# Side-chain substitutions in a nanobody against a DUF4333 protein

The target was a DUF4333 domain-containing protein from a Thermoleophilaceae bacterium.

Target sequence: MTDHKKLRASGMAAALALALGLAACGGEKTDVSKPVEELNTSLKATGVTLDCPKEVDGGAGTDFECTFKGPGGDQKTTLTIKKQGDDLTVDGKDQKQFQTALEKSLGE

Starting nanobody, numbered sequentially along the chain: DVQLVESGGGLVQPGGSLRLSCAASGRTISRYLMGWFRQAPGKEREFVVAIQGDEIISDAVSLEGRFTISRDNAKNTVYLQINSLRPEDTAVYYCASVLFYSGSSQITEDNFLYWGQGTLVTVSS

The two are predicted to dock like this:
């Protein structure tokens, strides 16, 4: 007689899988509006503003695209989300790309 | 592109003074963060002082206020006045610039995009 008691586990596994599947959040979502506002405050002296999405799909290390808005025209730049302890910040992913895009958007 | 050329370095006696110049070309520097760094023999390059607009940014409290930065926008030039020179001030002095600095972190050389070739200051008795 082969042991058929193994069948008892199958029903509970299906229920747990459905609950986990429905409760699973997709990816982390990050509201970057505050760190972007802080960055724009710092940019004020340049005369250029940075237009970014309010929310980004992902957490620390996630890249997202923004647009410099200035008298020289729009220029795209890529920011990355950084976390230092509990502090959330955003920085240009590539410092040279960030600075040159900003310079081009200024148009001088 | 910004080109930076430092000048004014040389040999001075302890207690003396020296004014370094950093002539910029390619772009008007009035909106740029302009800074001075120095590198003593065998040491890493260290931040001295910077200016953005009329605001002076420095760790120069540790340098006892002997280093003064100024800018002449009409000449597109930044200056570093060094007073009460000491032998430990012997270094190559570099001018650096970048259009944007957020102020959210300590200034390091990685914050700057454009660099001059440096000018040597030697302080010896």
């Amino acid at each position: 007689m082969t042991d058929h008691k193994k069948l008892r586990a199958s029903g509970m596994a299906a229920a747990l899988a459905l609950a986990l599947g429905l409760a699973a959040c997709g990816g982390e979502k990050t509201d970057v509006s505050k760190p972007v506002e802080e960055l724009n405050t710092s940019l004020k002296a340049t005369g250029v503003t940075l237009d970014c999405p309010k929310e980004v799909d992902g957490g620390a290390g996630t890249d997202f695209e923004c647009t410099f808005k200035g008298p020289g025209g729009d220029q795209k730049t890529t920011l990355t989300i950084k976390k230092q302890g509990d502090d959330l910040t955003v920085d240009g992913k590539d410092q040279k790309q960030f600075q040159t895009a900003l310079e081009k958007s200024l148009g001088e | 592109d910004v080109q930076l050329v430092e000048s004014g370095g040389g040999l001075v006696q302890p207690g003396g003074s020296l004014r370094l110049s950093c002539a910029a070309s390619g772009r008007t520097i009035s909106r740029y963060l302009m800074g001075w760094f120095r590198q003593a023999p065998g040491k890493e390059r260290e931040f001295v002082v910077a200016i953005q607009g009329d605001e002076i940014i420095s760790d120069a409290v540790s340098l006892e206020g002997r280093f003064t930065i100024s800018r002449d926008n009409a000449k597109n030039t930044v200056y570093l006045q060094i007073n009460s020179l000491r032998p430990e001030d012997t270094a190559v002095y570099y001018c650096a610039s970048v259009l944007f600095y957020s102020g959210s972190s300590q200034i390091t050389e990685d914050n700057f995009l454009y660099w001059g070739q440096g000018t040597l200051v030697t302080v010896s008795s």

All structures and binding effects described here were predicted by computation, not measured.

## Phe100 to Leu

With leucine in place of Phe100 in the nanobody's CDR3, predicted affinity fell sharply below that of the parent, the starting design. The phenylalanine had nestled among target Leu39, Ser42, Leu43, Phe98 and Leu102, its backbone hydrogen-bonded to target Gln99. The mutant could not be placed reliably, suggesting that leucine was too small for this largely hydrophobic patch.

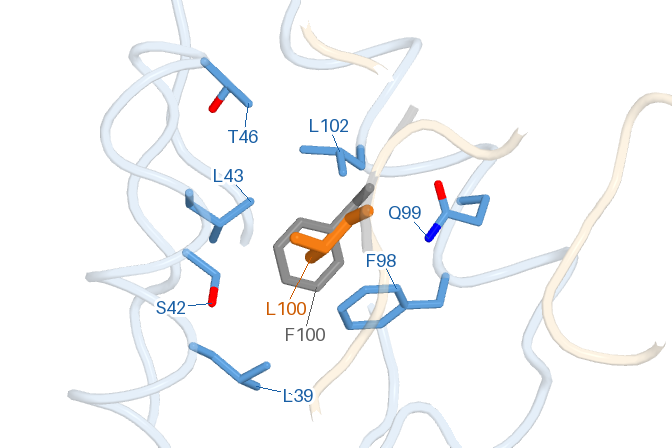
Leucine (orange) in place of Phe100 (gray), with target residues including Leu39, Leu43, Phe98 and Leu102 in blue. Only one of the repeated predictions is pictured each time, with dashes for its possible hydrogen bonds; some don't hold up in repeat predictions, and the text doesn't count them.

## Leu113 to Ala

Alanine in place of Leu113 came out far behind in the prediction. This CDR3 leucine had rested against target Lys96, and no dependable complex emerged without it. A methyl group probably covered too little of the lysine's hydrocarbon stem.

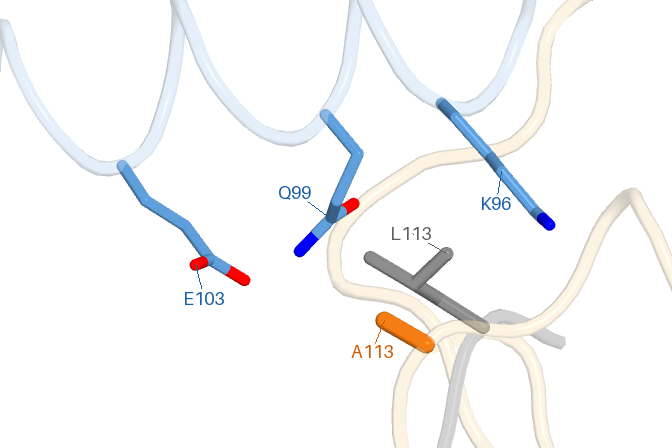
Alanine in place of Leu113, with target Lys96, Gln99 and Glu103.

## Arg27 to Gln, Asp110 to Gly, Leu113 to Ile

Predicted binding was greatly reduced by glutamine in place of Arg27, glycine in place of Asp110 and isoleucine in place of Leu113. Arg27 in CDR1 had only grazed target Glu103 and Glu108, and Asp110 in CDR3 had brushed target Gln95, whereas Leu113 lay against target Lys96. The mutant's orientation was uncertain, and no single substitution could be blamed.

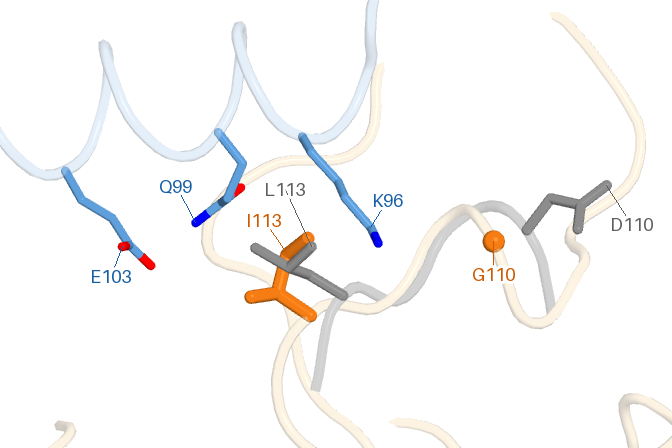
Isoleucine in place of Leu113 and glycine in place of Asp110, with target Lys96, Gln99 and Glu103.

## Phe100 to Gln, Ser102 to Leu

Glutamine in place of Phe100, with leucine in place of Ser102, was expected to reduce affinity severely. The serine's backbone had hydrogen-bonded to target Ser42. No convincing complex remained, plausibly because a polar amide suited the ring's hydrophobic site poorly, although the two effects were not separated.

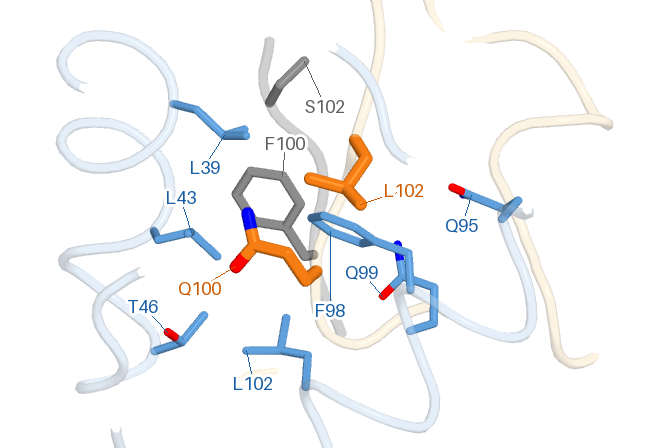
Glutamine in place of Phe100 and leucine in place of Ser102, overlaid on the parent's pose near target Leu39, Leu43 and Phe98.

## Arg31 to Tyr, Tyr32 to Ser, Asn111 to Asp

With tyrosine in place of Arg31, serine in place of Tyr32 and aspartate in place of Asn111, predicted affinity fell. In CDR1, Arg31 had hydrogen-bonded to the target's Thr46 backbone and Tyr32 to its Glu103; in CDR3, Asn111's backbone had bonded to target Gln95. Losing polar links may have mattered, but the mutant's placement was too uncertain to tell.

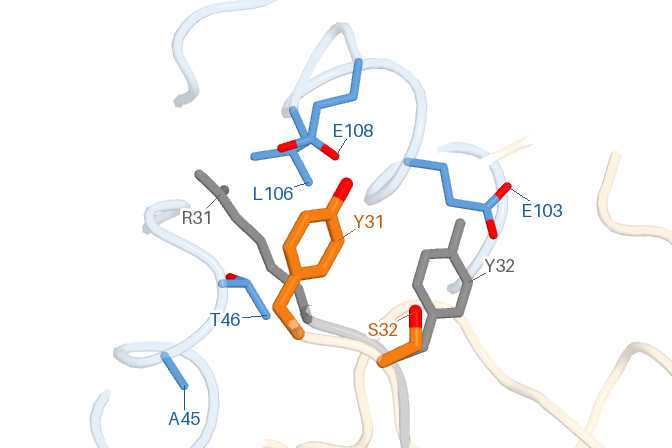
Tyrosine in place of Arg31 and serine in place of Tyr32, overlaid on the parent's pose near target Thr46, Glu103 and Leu106.

## Arg27 to Gly, Arg31 to Tyr, Phe100 to Val

A mutant with glycine in place of Arg27, tyrosine in place of Arg31 and valine in place of Phe100 finished far behind in the prediction. It had no well-defined binding mode. Removing the aromatic ring could have sufficed, given the earlier leucine result, though the CDR1 arginines may also have mattered.

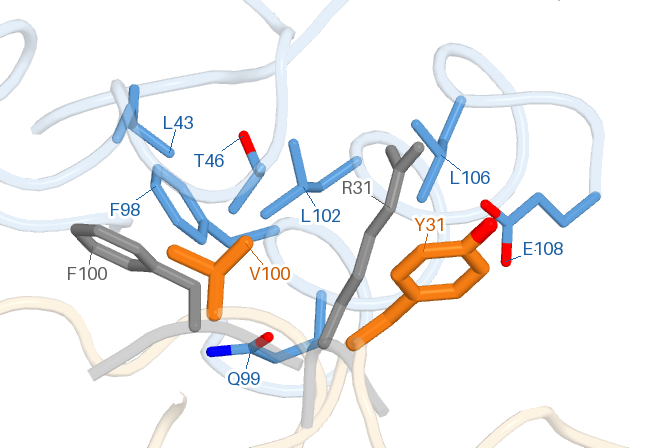
Valine in place of Phe100 and tyrosine in place of Arg31, overlaid on the parent's pose near target Leu43, Thr46, Phe98 and Leu106.

## Leu99 to Glu

Glutamate in place of Leu99 greatly reduced predicted binding. This CDR3 leucine had lain against Leu102, Glu103 and Leu106 on a target helix. The mutant gave no trustworthy complex, perhaps because its carboxylate faced both nonpolar side chains and the target's acidic Glu103 and Glu108.

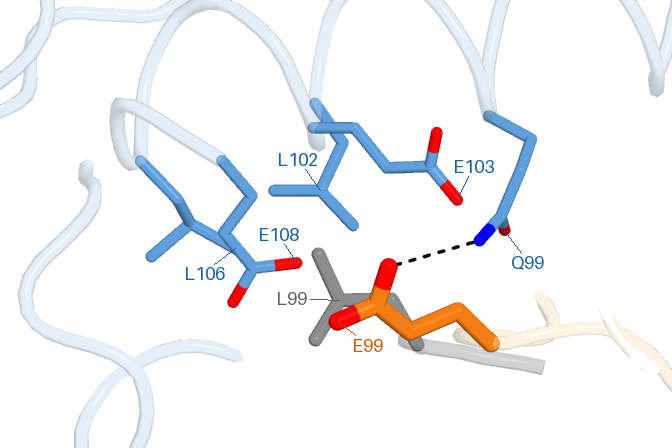
Glutamate in place of Leu99, with target Leu102, Glu103, Leu106 and Glu108.

## Leu99 to Met

Predicted affinity fell with methionine in place of Leu99. The nanobody shifted, but methionine still met target Leu102, Glu103 and Leu106, so the contacts alone did not explain the loss.

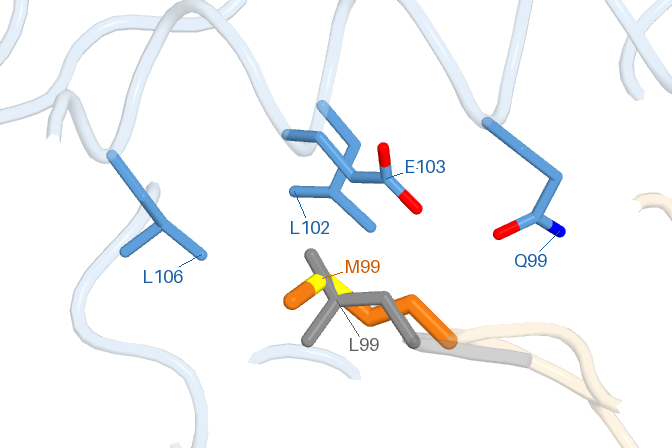
Methionine in place of Leu99, with target Gln99, Leu102, Glu103 and Leu106.

## Thr28 to Ser

Serine in place of Thr28 left predicted binding essentially unchanged. Although the pose moved, neither residue at this CDR1 position engaged the target consistently. The starting design remained the parent.

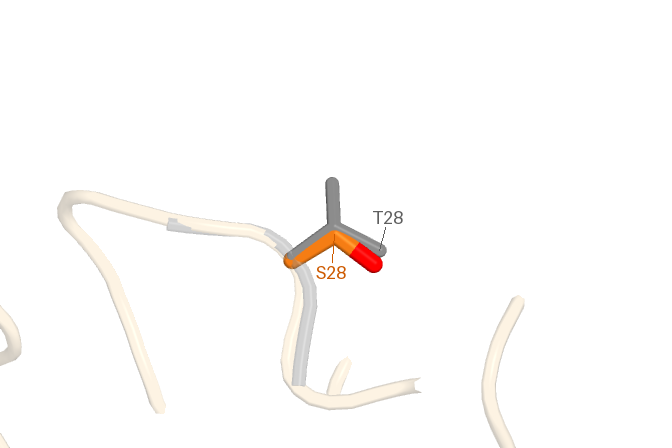
Serine in place of Thr28, with the parent overlaid on the new pose and no target residue near enough to draw.

## Arg27 to Val, Phe100 to Tyr, Leu113 to Tyr

Together, valine in place of Arg27 and tyrosines in place of Phe100 and Leu113 were expected to reduce affinity sharply. No reliable arrangement was found. The hydrophobic site around the nanobody's Phe100 may have tolerated an added hydroxyl poorly, but the other substitutions could also have been responsible.

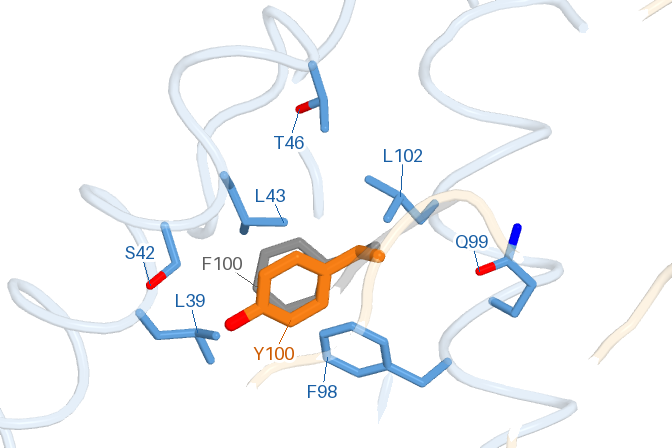
Tyrosine in place of Phe100, with target Leu39, Leu43, Phe98 and Leu102.

## Ser102 to Gly

Glycine in place of Ser102 came out behind in the prediction. Glycine could in principle have kept the backbone hydrogen bond to target Ser42, yet the mutant found no clear footing. Extra flexibility in CDR3 was one possible cause.

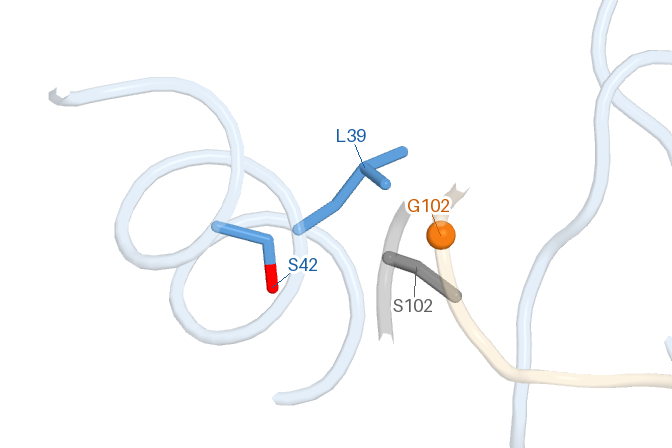
Glycine in place of Ser102, with target Leu39 and Ser42.

## Leu99 to Arg

With arginine in place of Leu99, predicted affinity rose, and this mutant became the parent. Arginine gave up target Leu102, kept touching Glu103 and Leu106, and reached Glu108 to form a salt bridge. The nanobody shifted, and its Arg31 lost the hydrogen bond to target Thr46. A long side chain with a positive tip apparently suited this acidic edge, consistent with the poorer results for neutral methionine and negative glutamate.

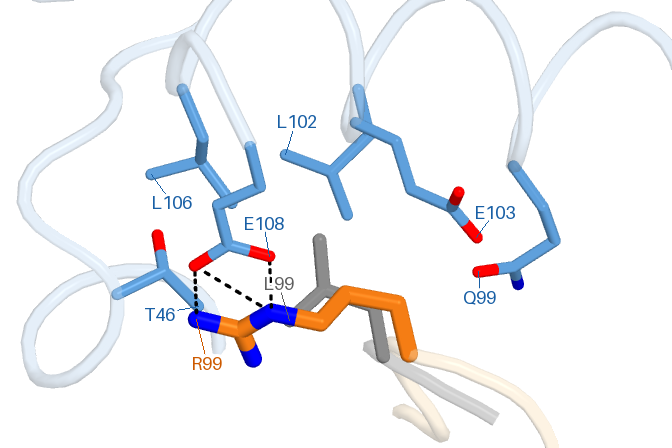
Arginine in place of Leu99, with target Leu102, Glu103, Leu106 and Glu108.

## Ser102 to Glu, Gly103 to Pro

Glutamate in place of Ser102 and proline in place of Gly103 improved predicted binding, and both were carried forward. The parent's serine had only skimmed target Leu39 and Ser42; glutamate settled against Ser42, though near the like charge of target Asp91. As the pose adjusted, nanobody Arg27 gained a salt bridge to target Glu103. Proline, like glycine, made no lasting contact but may have stiffened CDR3. Neither substitution could take sole credit.

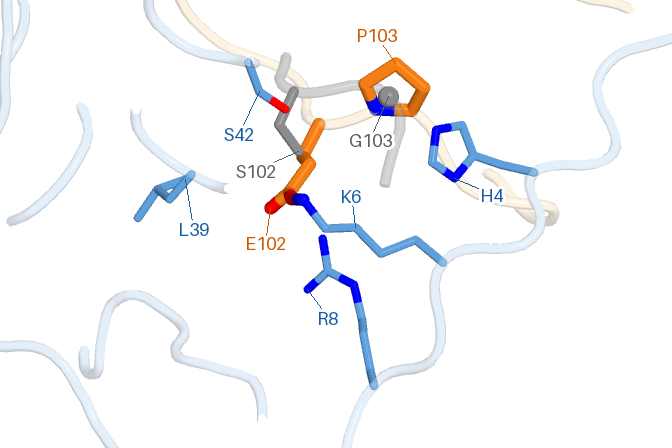
Glutamate in place of Ser102 and proline in place of Gly103, with target His4, Lys6, Arg8, Leu39 and Ser42.

## Ser105 to Arg, Asn111 to Met, Leu113 to Met

The mutant with arginine in place of Ser105 and methionines in place of Asn111 and Leu113 came out ahead in the prediction and became the parent. Ser105 in CDR3 had lacked a steady partner, whereas arginine formed a salt bridge with target Asp91 in a shifted pose. Met111 preserved the backbone hydrogen bond to target Gln95, and Met113 covered target Lys96 and Gln99 as leucine had. The new charge pair was a plausible contributor but was not tested alone.

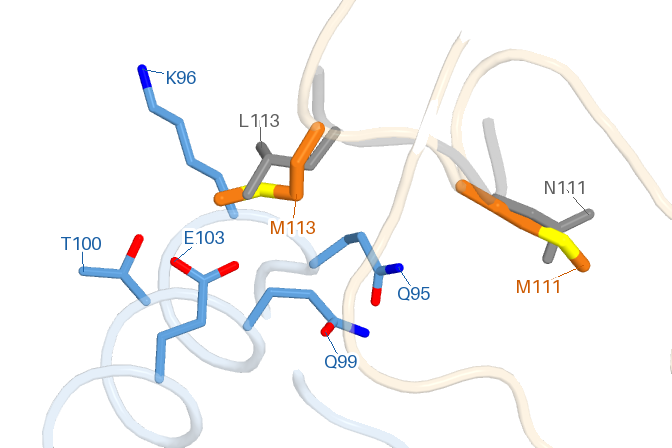
Methionines in place of Leu113 and Asn111, with target Gln95, Lys96 and Gln99.

## Arg99 to Leu, Met111 to Thr, Met113 to Gln

With leucine in place of Arg99, threonine in place of Met111 and glutamine in place of Met113, predicted affinity fell steeply. The nanobody moved, losing the salt bridges from Arg99 to target Glu108 and from Arg27 to target Glu103. Thr111 kept the backbone bond, while Gln113 traded contact with target Lys96 for a hydrogen bond to target Thr100. Nanobody Arg31 and Tyr32 regained their original hydrogen bonds, which apparently did not offset the losses.

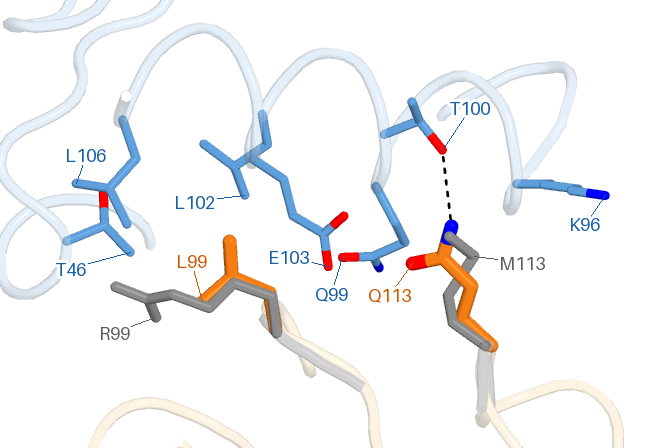
Leucine in place of Arg99 and glutamine in place of Met113, with target Lys96, Thr100, Glu103 and Leu106.

## Glu102 to Leu

Leucine in place of Glu102 was expected to reduce affinity. It removed a negative charge near target Asp91 and added contact with target Leu39. Both looked favorable, so the contacts did not account for the result.

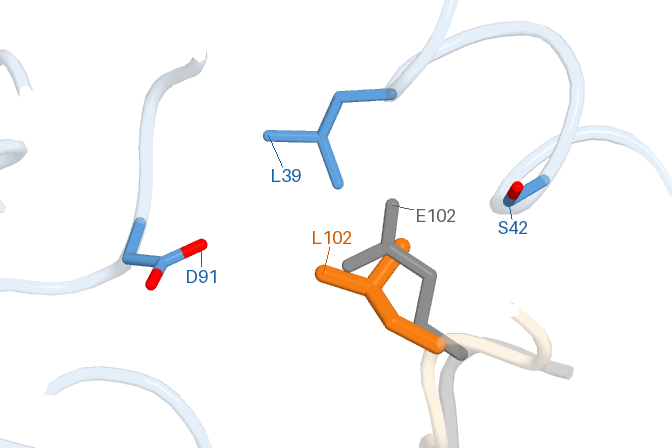
Leucine in place of Glu102, with target Leu39, Ser42 and Asp91.

## Phe100 to Gln, Pro103 to Gln, Met111 to His

Glutamines in place of Phe100 and Pro103, with histidine in place of Met111, greatly reduced predicted binding. Pro103 had lightly touched target Ser42, and Met111 had bonded to target Gln95 through its backbone. No credible complex emerged, and loss of the ring's hydrophobic contacts was the likeliest cause, though it was not isolated here.

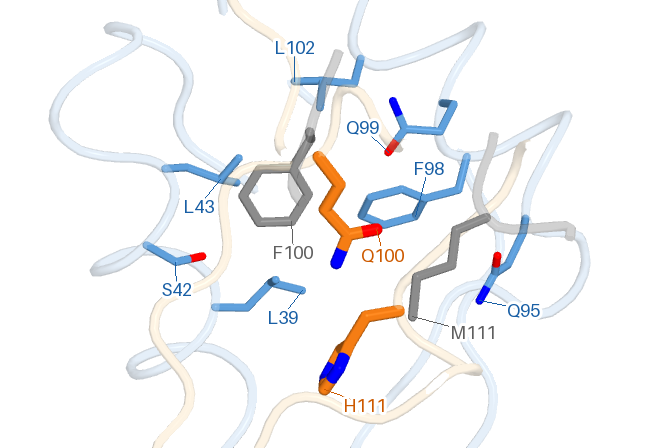
Glutamine in place of Phe100 and histidine in place of Met111, with target Leu39, Leu43, Gln95 and Phe98.

## Arg31 to Ser, Pro103 to Val, Tyr114 to Gly

Serine in place of Arg31, valine in place of Pro103 and glycine in place of Tyr114 put the mutant far behind in the prediction. The first two positions had made little or no contact, but Tyr114 in CDR3 had leaned on target Glu103 and hydrogen-bonded to it. Glycine did neither, which may have contributed. As the nanobody shifted, its Arg27 also lost its links to target Glu103 and Glu108, and Met111 its bond to target Gln95.

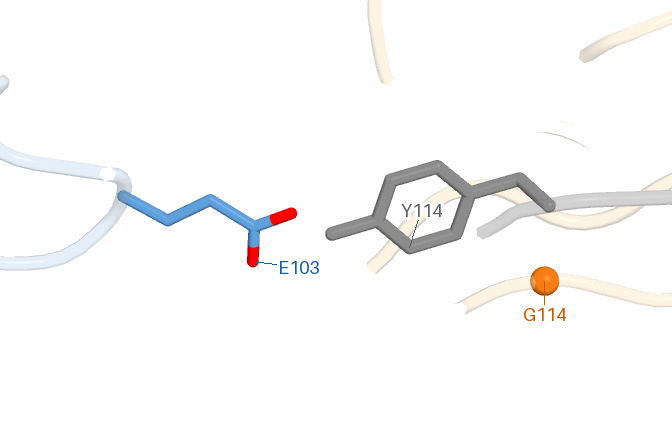
Glycine in place of Tyr114, with target Glu103.

## The resulting design and the target's preferences

The best design carried Arg99, Glu102, Pro103, Arg105, Met111 and Met113. It came out far ahead of the start in the prediction, with a confidently modelled interface.

Final nanobody: DVQLVESGGGLVQPGGSLRLSCAASGRTISRYLMGWFRQAPGKEREFVVAIQGDEIISDAVSLEGRFTISRDNAKNTVYLQINSLRPEDTAVYYCASVRFYEPSRQITEDMFMYWGQGTLVTVSS

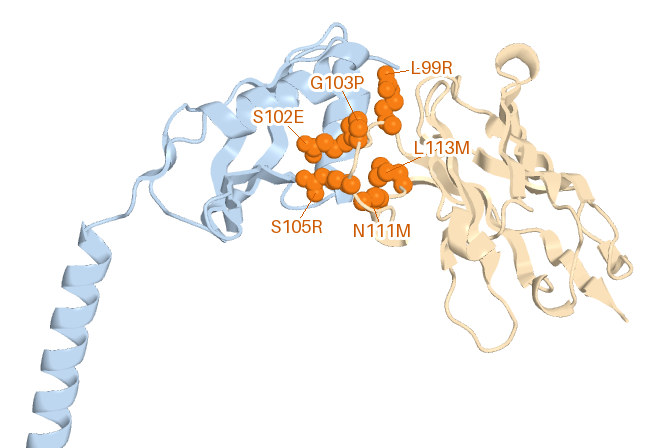
The final complex, with the target pale blue, the nanobody pale orange and side chains differing from the start as orange spheres.

The predictions favored a hydrophobic anchor flanked by positive charges. The nanobody's Phe100 sat against the target's helices, while its arginines at 27, 99 and 105 paired with target Glu103, Glu108 and Asp91, respectively. Support came from Tyr114 on target Glu103, leucine or methionine at 113 against target Lys96, and the backbone at 111 bonded to target Gln95. The nanobody's Glu102 and Pro103 were favored as a pair.

On the nanobody, the predictions argued against replacing Phe100, putting an acid at 99, shrinking 113 to alanine, or using glycine or leucine at 102. They also disfavored removing Tyr114, although that was tested only alongside other substitutions.